Target, flagellar biosynthesis protein FlgN from Actinomycetota: MSLQALSSVLWRERQLLELLLFKLEEEQLLLTSGKTRWLGHATREVENVLEQIREVELGRSVESDAVARLHGLEPGRSLHELAEAVPPPWDDLLRTHRQAFLDITHQIESLAAGNRELLSASHRATQEALANLTQDSHTYDATGSTAHGESTARMLDQEF

Starting minibinder: MSEEVRRLLELLYAGNILPDLIEAGMVDIEEVERELEEVDDPEDREAVRAVKEFLEEYRRARQ

The predicted pose of the binder on its target:
């Protein structure tokens, strides 16, 4: 029964990792296409999935350690080590979970690293632009005669 | 959240398989520990502590 409980938790985590991968791809698409309107939302959704994964992890180690104990292993064993100790068909099930986690994690690391680089570059460019604006005088007259207006003000007007 | 802490949390919360990731060479513990030393943001303090505790447990279990 504890192997079935462990498998259920591992399936739950695999589903969350697939969701994380999807959210990271959405974030990447927004970053590379320059559609920054939704970037804050996409970033928040990634963080929400990470929090859901953390909640699943709070109880997961109990199931893994229970399996380890029943099979004479110390706590904190890898899925590889557990698979070596459990009987068929559970050994193959754990190896299948392990491979899926390694594959998904590799893809997540690649996307997340790329997205972190793009986000860092965007933050540096924004900080540099703000520094330049605070050093330069505004070219606007107090009369408000510029046809361009502030882009932010025009966007807010359009949203209403 | 700093980008370095976000990476560390992503690693921690794949935590069912962190030993497998280390075995597979996908996680370098010494590199993660160096990254933790560079995190200085007070908002990240709890997350940094959680990652440090997880790595200490891993090392203790492996001696």
């Amino acid at each position: 029964m504890s192997l079935q409980a462990l498998s259920s938790v591992l399936w739950r985590e695999r589903q969350l990792l697939e969701l994380l991968l999807f959210k990271l791809e959405e974030e990447q698409l927004l970053l590379t296409s320059g559609k920054t309107r939704w970037l804050g939302h996409a970033t928040r959704e990634v963080e929400n999935v990470l929090e859901q994964i953390r909640e699943v992890e709070l109880g997961r180690s109990v199931e893994s350690d229970a399996v380890a104990r029943l099979h004479g292993l110390e706590p904190g064993r890898s899925l590889h080590e557990l698979a070596e100790a459990v009987p068929p068909p559970w050994d193959d099930l754990l190896r299948t979970h392990r491979q899926a986690f390694l594959d998904i994690t590799h893809q997540i690391e690649s996307l997340a690293a790329g997205n972190r680089e793009l986000l860092s570059a965007s933050h540096r460019a924004t900080q540099e632009a703000l520094a330049n604006l605070t050093q330069d005088s505004h070219t606007y007259d107090a009369t408000g005669s510029t046809a361009h207006g502030e882009s932010t003000a025009r966007m807010l007007d359009q949203e209403f | 959240m700093s980008e370095e802490v976000r990476r560390l949390l992503e690693l921690l919360y794949a935590g069912n398989i962190l030993p497998d990731l280390i075995e597979a060479g996908m996680v370098d513990i010494e590199e993660v520990e160096r990254e933790l030393e560079e995190v200085d943001d007070p908002e990240d303090r709890e997350a940094v502590r959680a990652v440090k505790e997880f790595l200490e447990e891993y090392r203790r279990a492996r001696q």

The site spanned several target helices and the loop around G76–S78. Binder helix 1 lay against target I53, R54, E109 and R116, while helix 2 met hydrophobic F101 and L102 and a polar patch around S78 and R98. Helix 4 reached the loop. All structures, and every call on whether binding rose, fell or held, came from computation rather than measurement.

## Mutant 1: E4R

Binder E4, in helix 1, had no stable target contact. With arginine there, predicted affinity was essentially unchanged. The new side chain found no partner either, although the pose shifted and binder R7 lost its salt bridge to target E109.

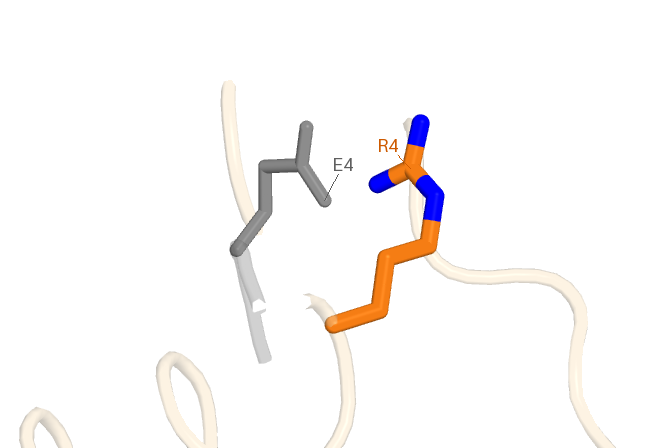
E4R, with no target residue near enough to draw; close-ups show old side chains gray, new ones orange and target residues blue. Each close-up shows one of several predicted models, with close polar atoms joined by dashes; the text follows the consensus of the predictions, so the two can differ.

## Mutant 2: Y13L

Binder Y13 rested against target I53 and R54. Computed binding held steady with leucine, which kept only the R54 contact, suggesting that the aromatic ring was dispensable. The starting design remained the running best.

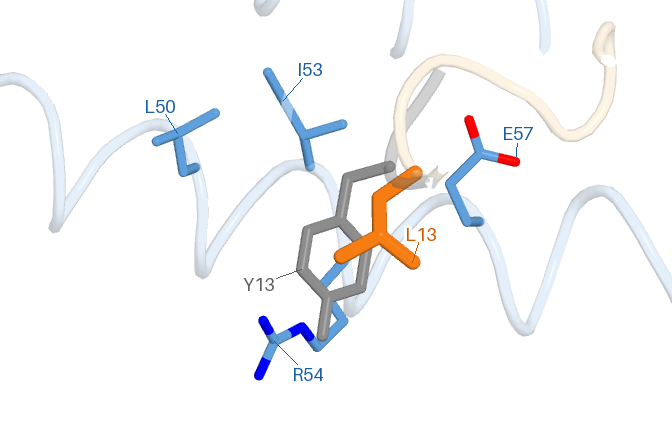
Y13L beside target I53 and R54.

## Mutant 3: N16L/E43A/D44F

Binder loop residue N16 touched target R60, while E43 and D44 in helix 4 had no lasting contacts. The mutant was a much poorer predicted binder. No reliable pose emerged, and the three mutations could not be judged separately.

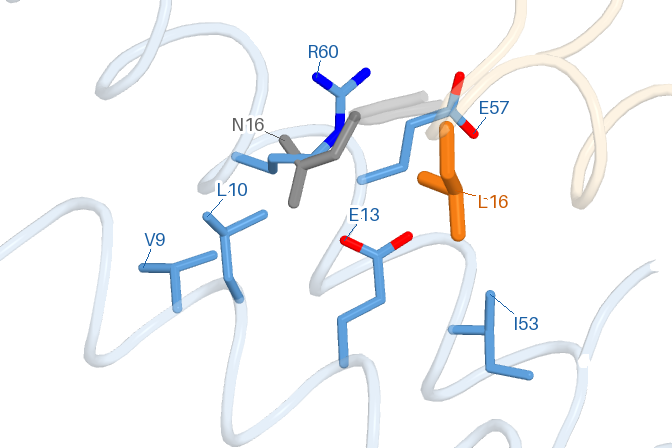
N16L near target E57 and R60.

## Mutant 4: E10P/N16R/I17V

Binder E10 formed a salt bridge with target R116, N16 met R60, and I17 lay against F101. Computed binding went down sharply, leaving no trustworthy pose. Proline may have disrupted helix 1, since it cannot donate a backbone hydrogen bond.

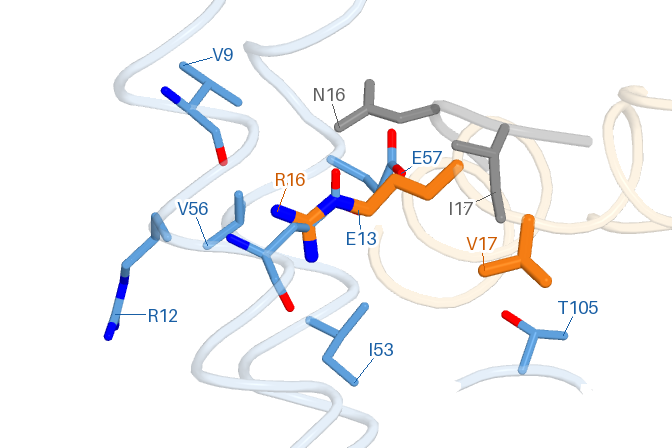
N16R/I17V overlaid on the earlier pose, near target E57 and T105.

## Mutant 5: E10L/Y13N/E23V

Besides E10 and Y13, facing target R116 and I53/R54, this mutant changed binder E23, which hydrogen-bonded to target S78 and paired with R98. The result was a large predicted loss. Placement was uncertain, but valine could have made neither of those polar bonds.

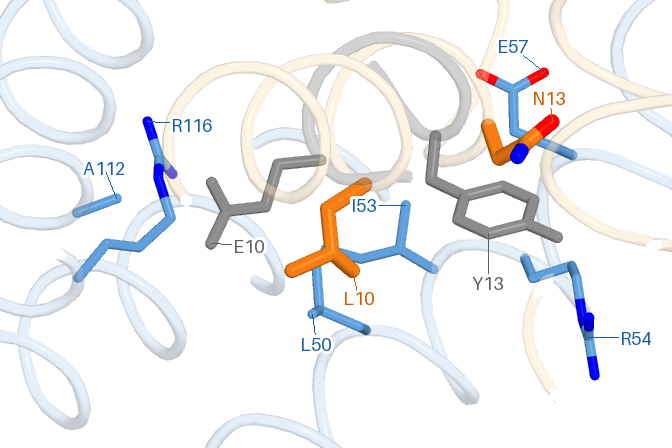
Y13N/E10L overlaid on the earlier pose, near target I53, R54 and R116.

## Mutant 6: E3Y/L11E/N16E

Binder E3 touched target R116, L11 grazed E109, and N16 met R60. Predicted affinity decreased steeply, with no dependable pose. Adding two carboxylates beside an already acidic surface may have contributed.

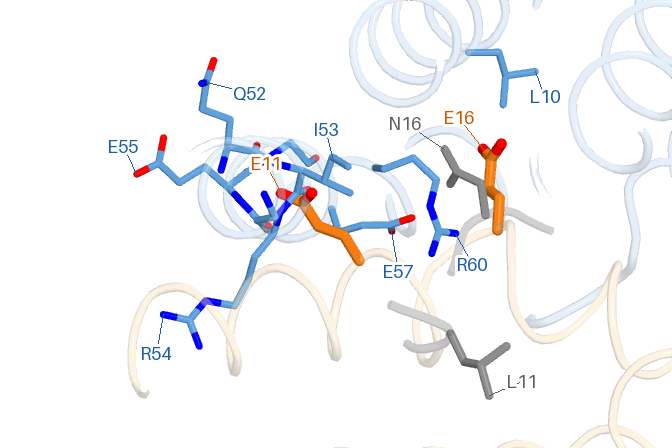
N16E/L11E overlaid on the earlier pose, near target L50, E57 and R60.

## Mutant 7: R62Q

Binder R62, in helix 4, hydrogen-bonded to the backbone of target G76, lay against R77 and formed a salt bridge with E81. Glutamine was predicted to weaken binding. The pose became uncertain, plausibly because a shorter, neutral side chain could not maintain this anchor.

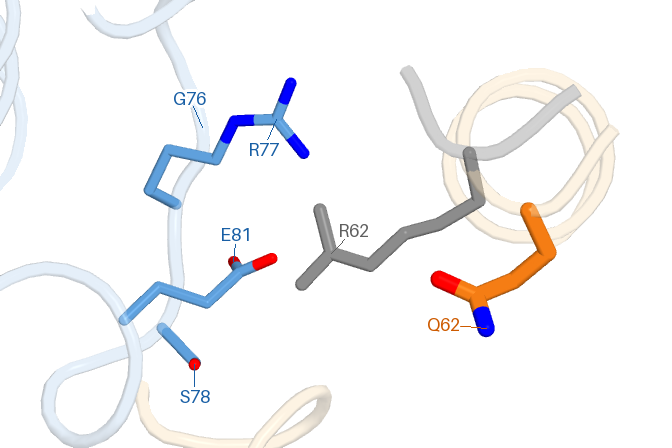
R62Q beside target G76, R77 and E81.

## Mutant 8: Y13Q/G15A/L21V

Binder Y13 contacted target I53 and R54, the G15 backbone hydrogen-bonded to target E57, and L21 touched T105. Computed binding went down, and no convincing pose remained. Alanine might have strained the loop, but its effect was not isolated.

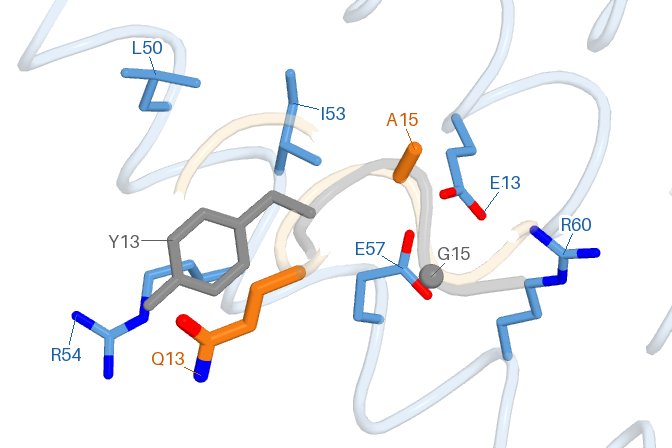
Y13Q/G15A near target I53, R54 and E57.

## Mutant 9: E10H/N16Y/D20Q

Binder E10 paired with target R116, and N16 touched R60. D20 hydrogen-bonded to the backbone of target L79 and H80 and formed a salt bridge with R98. Predicted affinity stayed about level.

The binder, however, sat differently. Its Y16 hydrogen-bonded to target E27 and N115, Q20 bonded to T43, and H10 had no stable partner. This tie therefore said little about what the original pose tolerated, and the mutations were not kept.

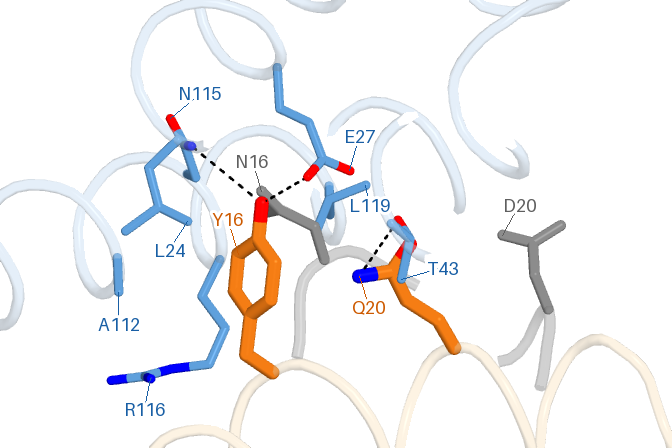
N16Y/D20Q near target E27, T43 and N115, with the old binder overlaid on the new pose.

## Mutant 10: D20Y/E23Q/M26W

Binder D20 and E23 both paired with target R98, while M26 lay against L102, T105 and H106. This combination was a poorer predicted binder, with no well-defined pose. Removing both charges facing R98 was one possible cause, and crowding by the aromatic rings another.

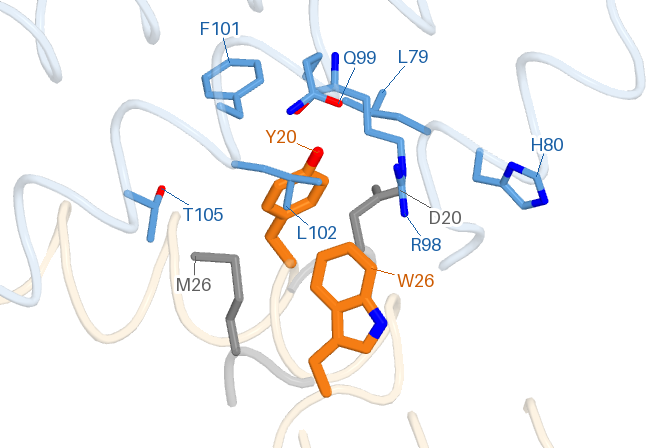
D20Y/M26W overlaid on the earlier pose, near target R98 and L102.

## Mutant 11: E10F/N16W/D20H

Rings replaced binder E10, N16 and D20, which contacted target R116, R60 and R98 respectively. The mutations were predicted to weaken binding greatly. Without a credible pose, added bulk and lost salt bridges could not be told apart as causes.

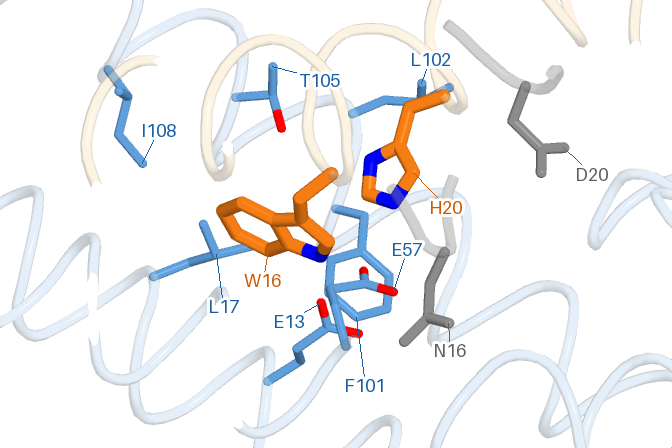
N16W/D20H overlaid on the earlier pose, near target E57 and F101.

## Mutant 12: E10L

Binder E10 paired with target R116 but also sat near the like-charged E109. Leucine brought no appreciable change in computed binding, and only brushed target I108. Losing an attraction and a repulsion together may have balanced out. By itself, then, E10L did not explain mutant 5.

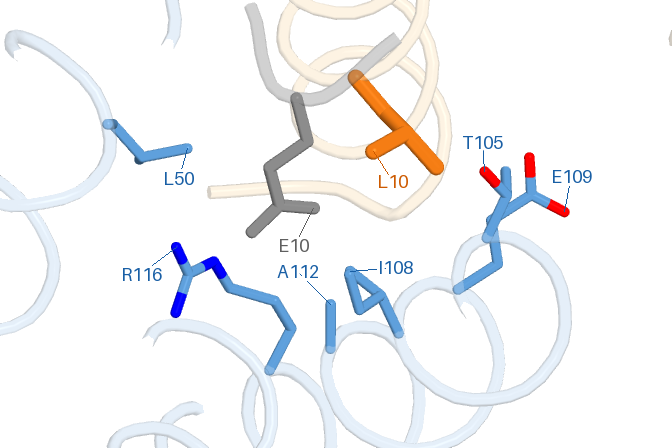
E10L among target I108, E109 and R116.

## Mutant 13: D20E

Binder D20 sat against target S78, bonding to the L79/H80 backbone and to R98. Lengthening it by one methylene gave a large predicted loss and no reliable pose. Charge was preserved, so the longer side chain probably fitted poorly in this otherwise unchanged binder.

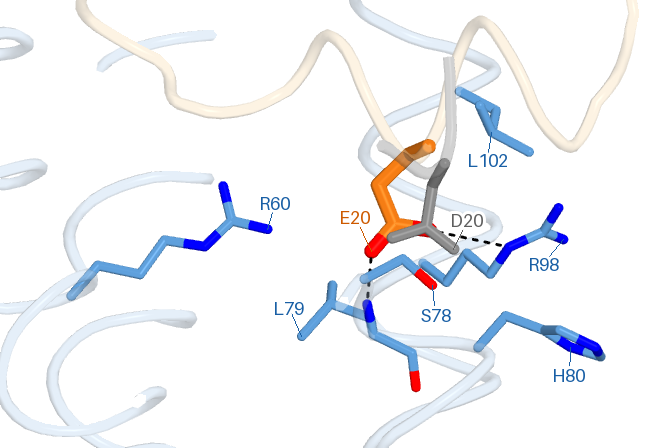
D20E beside target L79, H80 and R98.

## Mutant 14: R6N/E23I/R62N

Binder R6, E23 and R62 formed salt bridges with target E27, R98 and E81 respectively. Computed binding fell a long way, and placement was uncertain. All three charges were gone, and the outcome was consistent with the earlier cost of neutralizing R62.

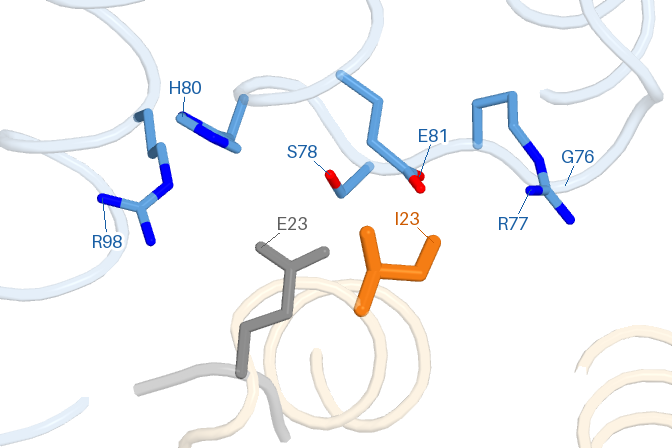
E23I overlaid on the earlier pose, near target S78 and R98.

## Mutant 15: E23D

Binder E23 reached both target S78 and R98. With aspartate, predicted affinity decreased. No dependable pose showed why, but the shorter side chain may have fallen short of its partners. The running best was still the starting design.

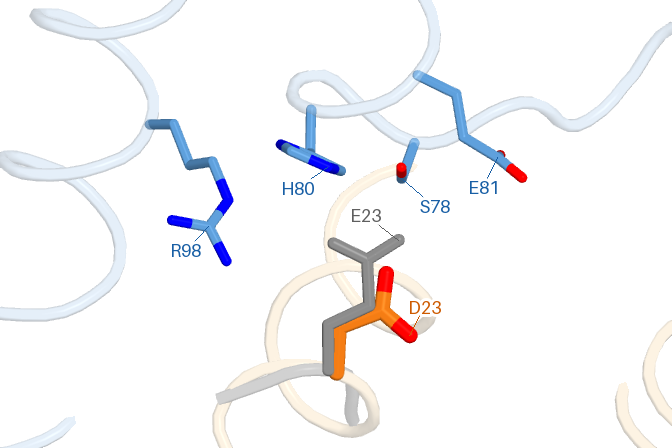
E23D near target S78 and R98.

## Mutant 16: D20E/A50R/E57R

Binder D20 engaged target L79, H80 and R98, whereas binder A50 and E57, in helix 4, had no stable contacts. The mutant was a better predicted binder and became the running best.

In a shifted pose, binder E20 kept the bonds to target L79 and R98. Binder R50 paired with target D65, and R57 with E81, while also hydrogen-bonding to the G76 backbone. Binder N16 gained hydrogen bonds to target E57 and S61. Because D20E alone had brought a large predicted loss, one or both arginines probably supported an arrangement that accommodated glutamate.

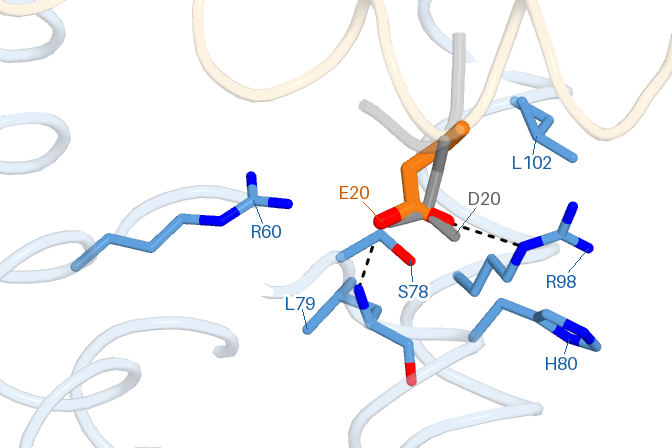
D20E beside target S78, L79 and R98.

## Mutant 17: E3L/A24V/E43S

In the new running best, binder E3 had no lasting contact, A24 touched target L102, and E43 paired with R54. Computed binding went down, so these mutations were dropped.

Binder V24 still met target L102, L3 grazed R116, and S43 had no partner. As the pose shifted, binder N16 lost its bond to target S61 and M26 left L102. These losses, with the missing salt bridge, may explain the decline.

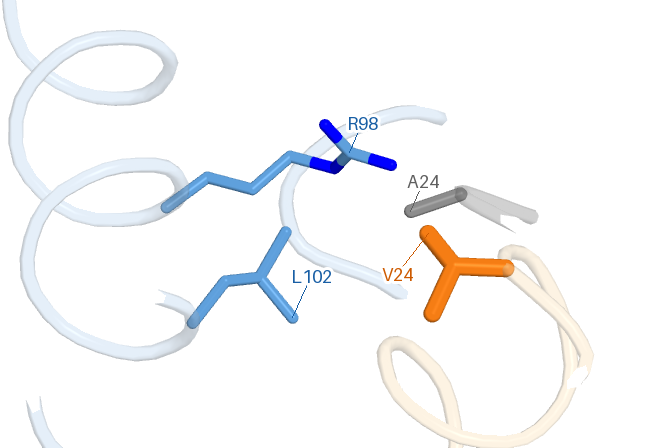
A24V beside target R98 and L102.

## Mutant 18: A14G

Binder A14, at the end of helix 1, had no stable target contact. Glycine produced a large predicted gain, and the mutation was kept.

G14 made no contact either, so the effect was presumably indirect. The pose shifted, bringing binder E3, E4 and R7 against target E47, while binder E23 lost target R98, R50 lost D65, and R57 lost G76. Glycine's backbone freedom may have let helix 1 settle differently.

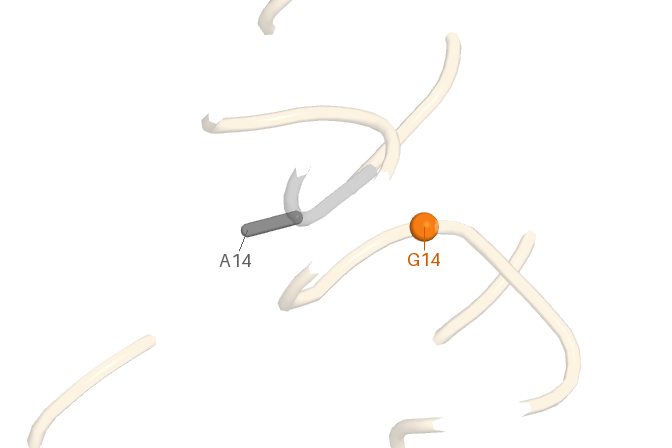
A14G, with the old binder overlaid on the new pose and no target residue near enough to draw.

## What the predictions favor

The best design overall, a far better predicted binder than the start, carried A14G/D20E/A50R/E57R: MSEEVRRLLELLYGGNILPELIEAGMVDIEEVERELEEVDDPEDREAVRRVKEFLERYRRARQ

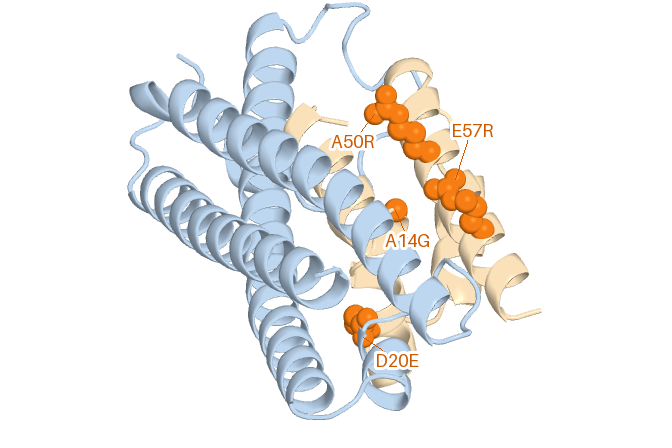
The final complex, with the target pale blue, the binder pale orange and changed side chains as orange spheres.

The predictions favor an acid at binder position 20, facing target R98 and the L79 backbone, with glutamate succeeding only alongside R50/R57. They also favor binder E23 reaching target S78, and R62 engaging G76 and E81.

Between binder helices 1 and 2, they favor glycine at 14. The final model also placed the amide of N16 against target E57 and S61, though that position was never mutated alone. Hydrophobic side chains filled out the interface: binder L8 and L11 on target L50, I17 and L21 on T105, and A24 and M26 on L102. On helix 1, binder R7 paired with target E51.

Binder positions 4, 10 and 13 tolerated the single mutations tried in the starting design. The predictions argue against shortening E23, neutralizing R62, lengthening D20 on its own, or replacing several interface residues at once.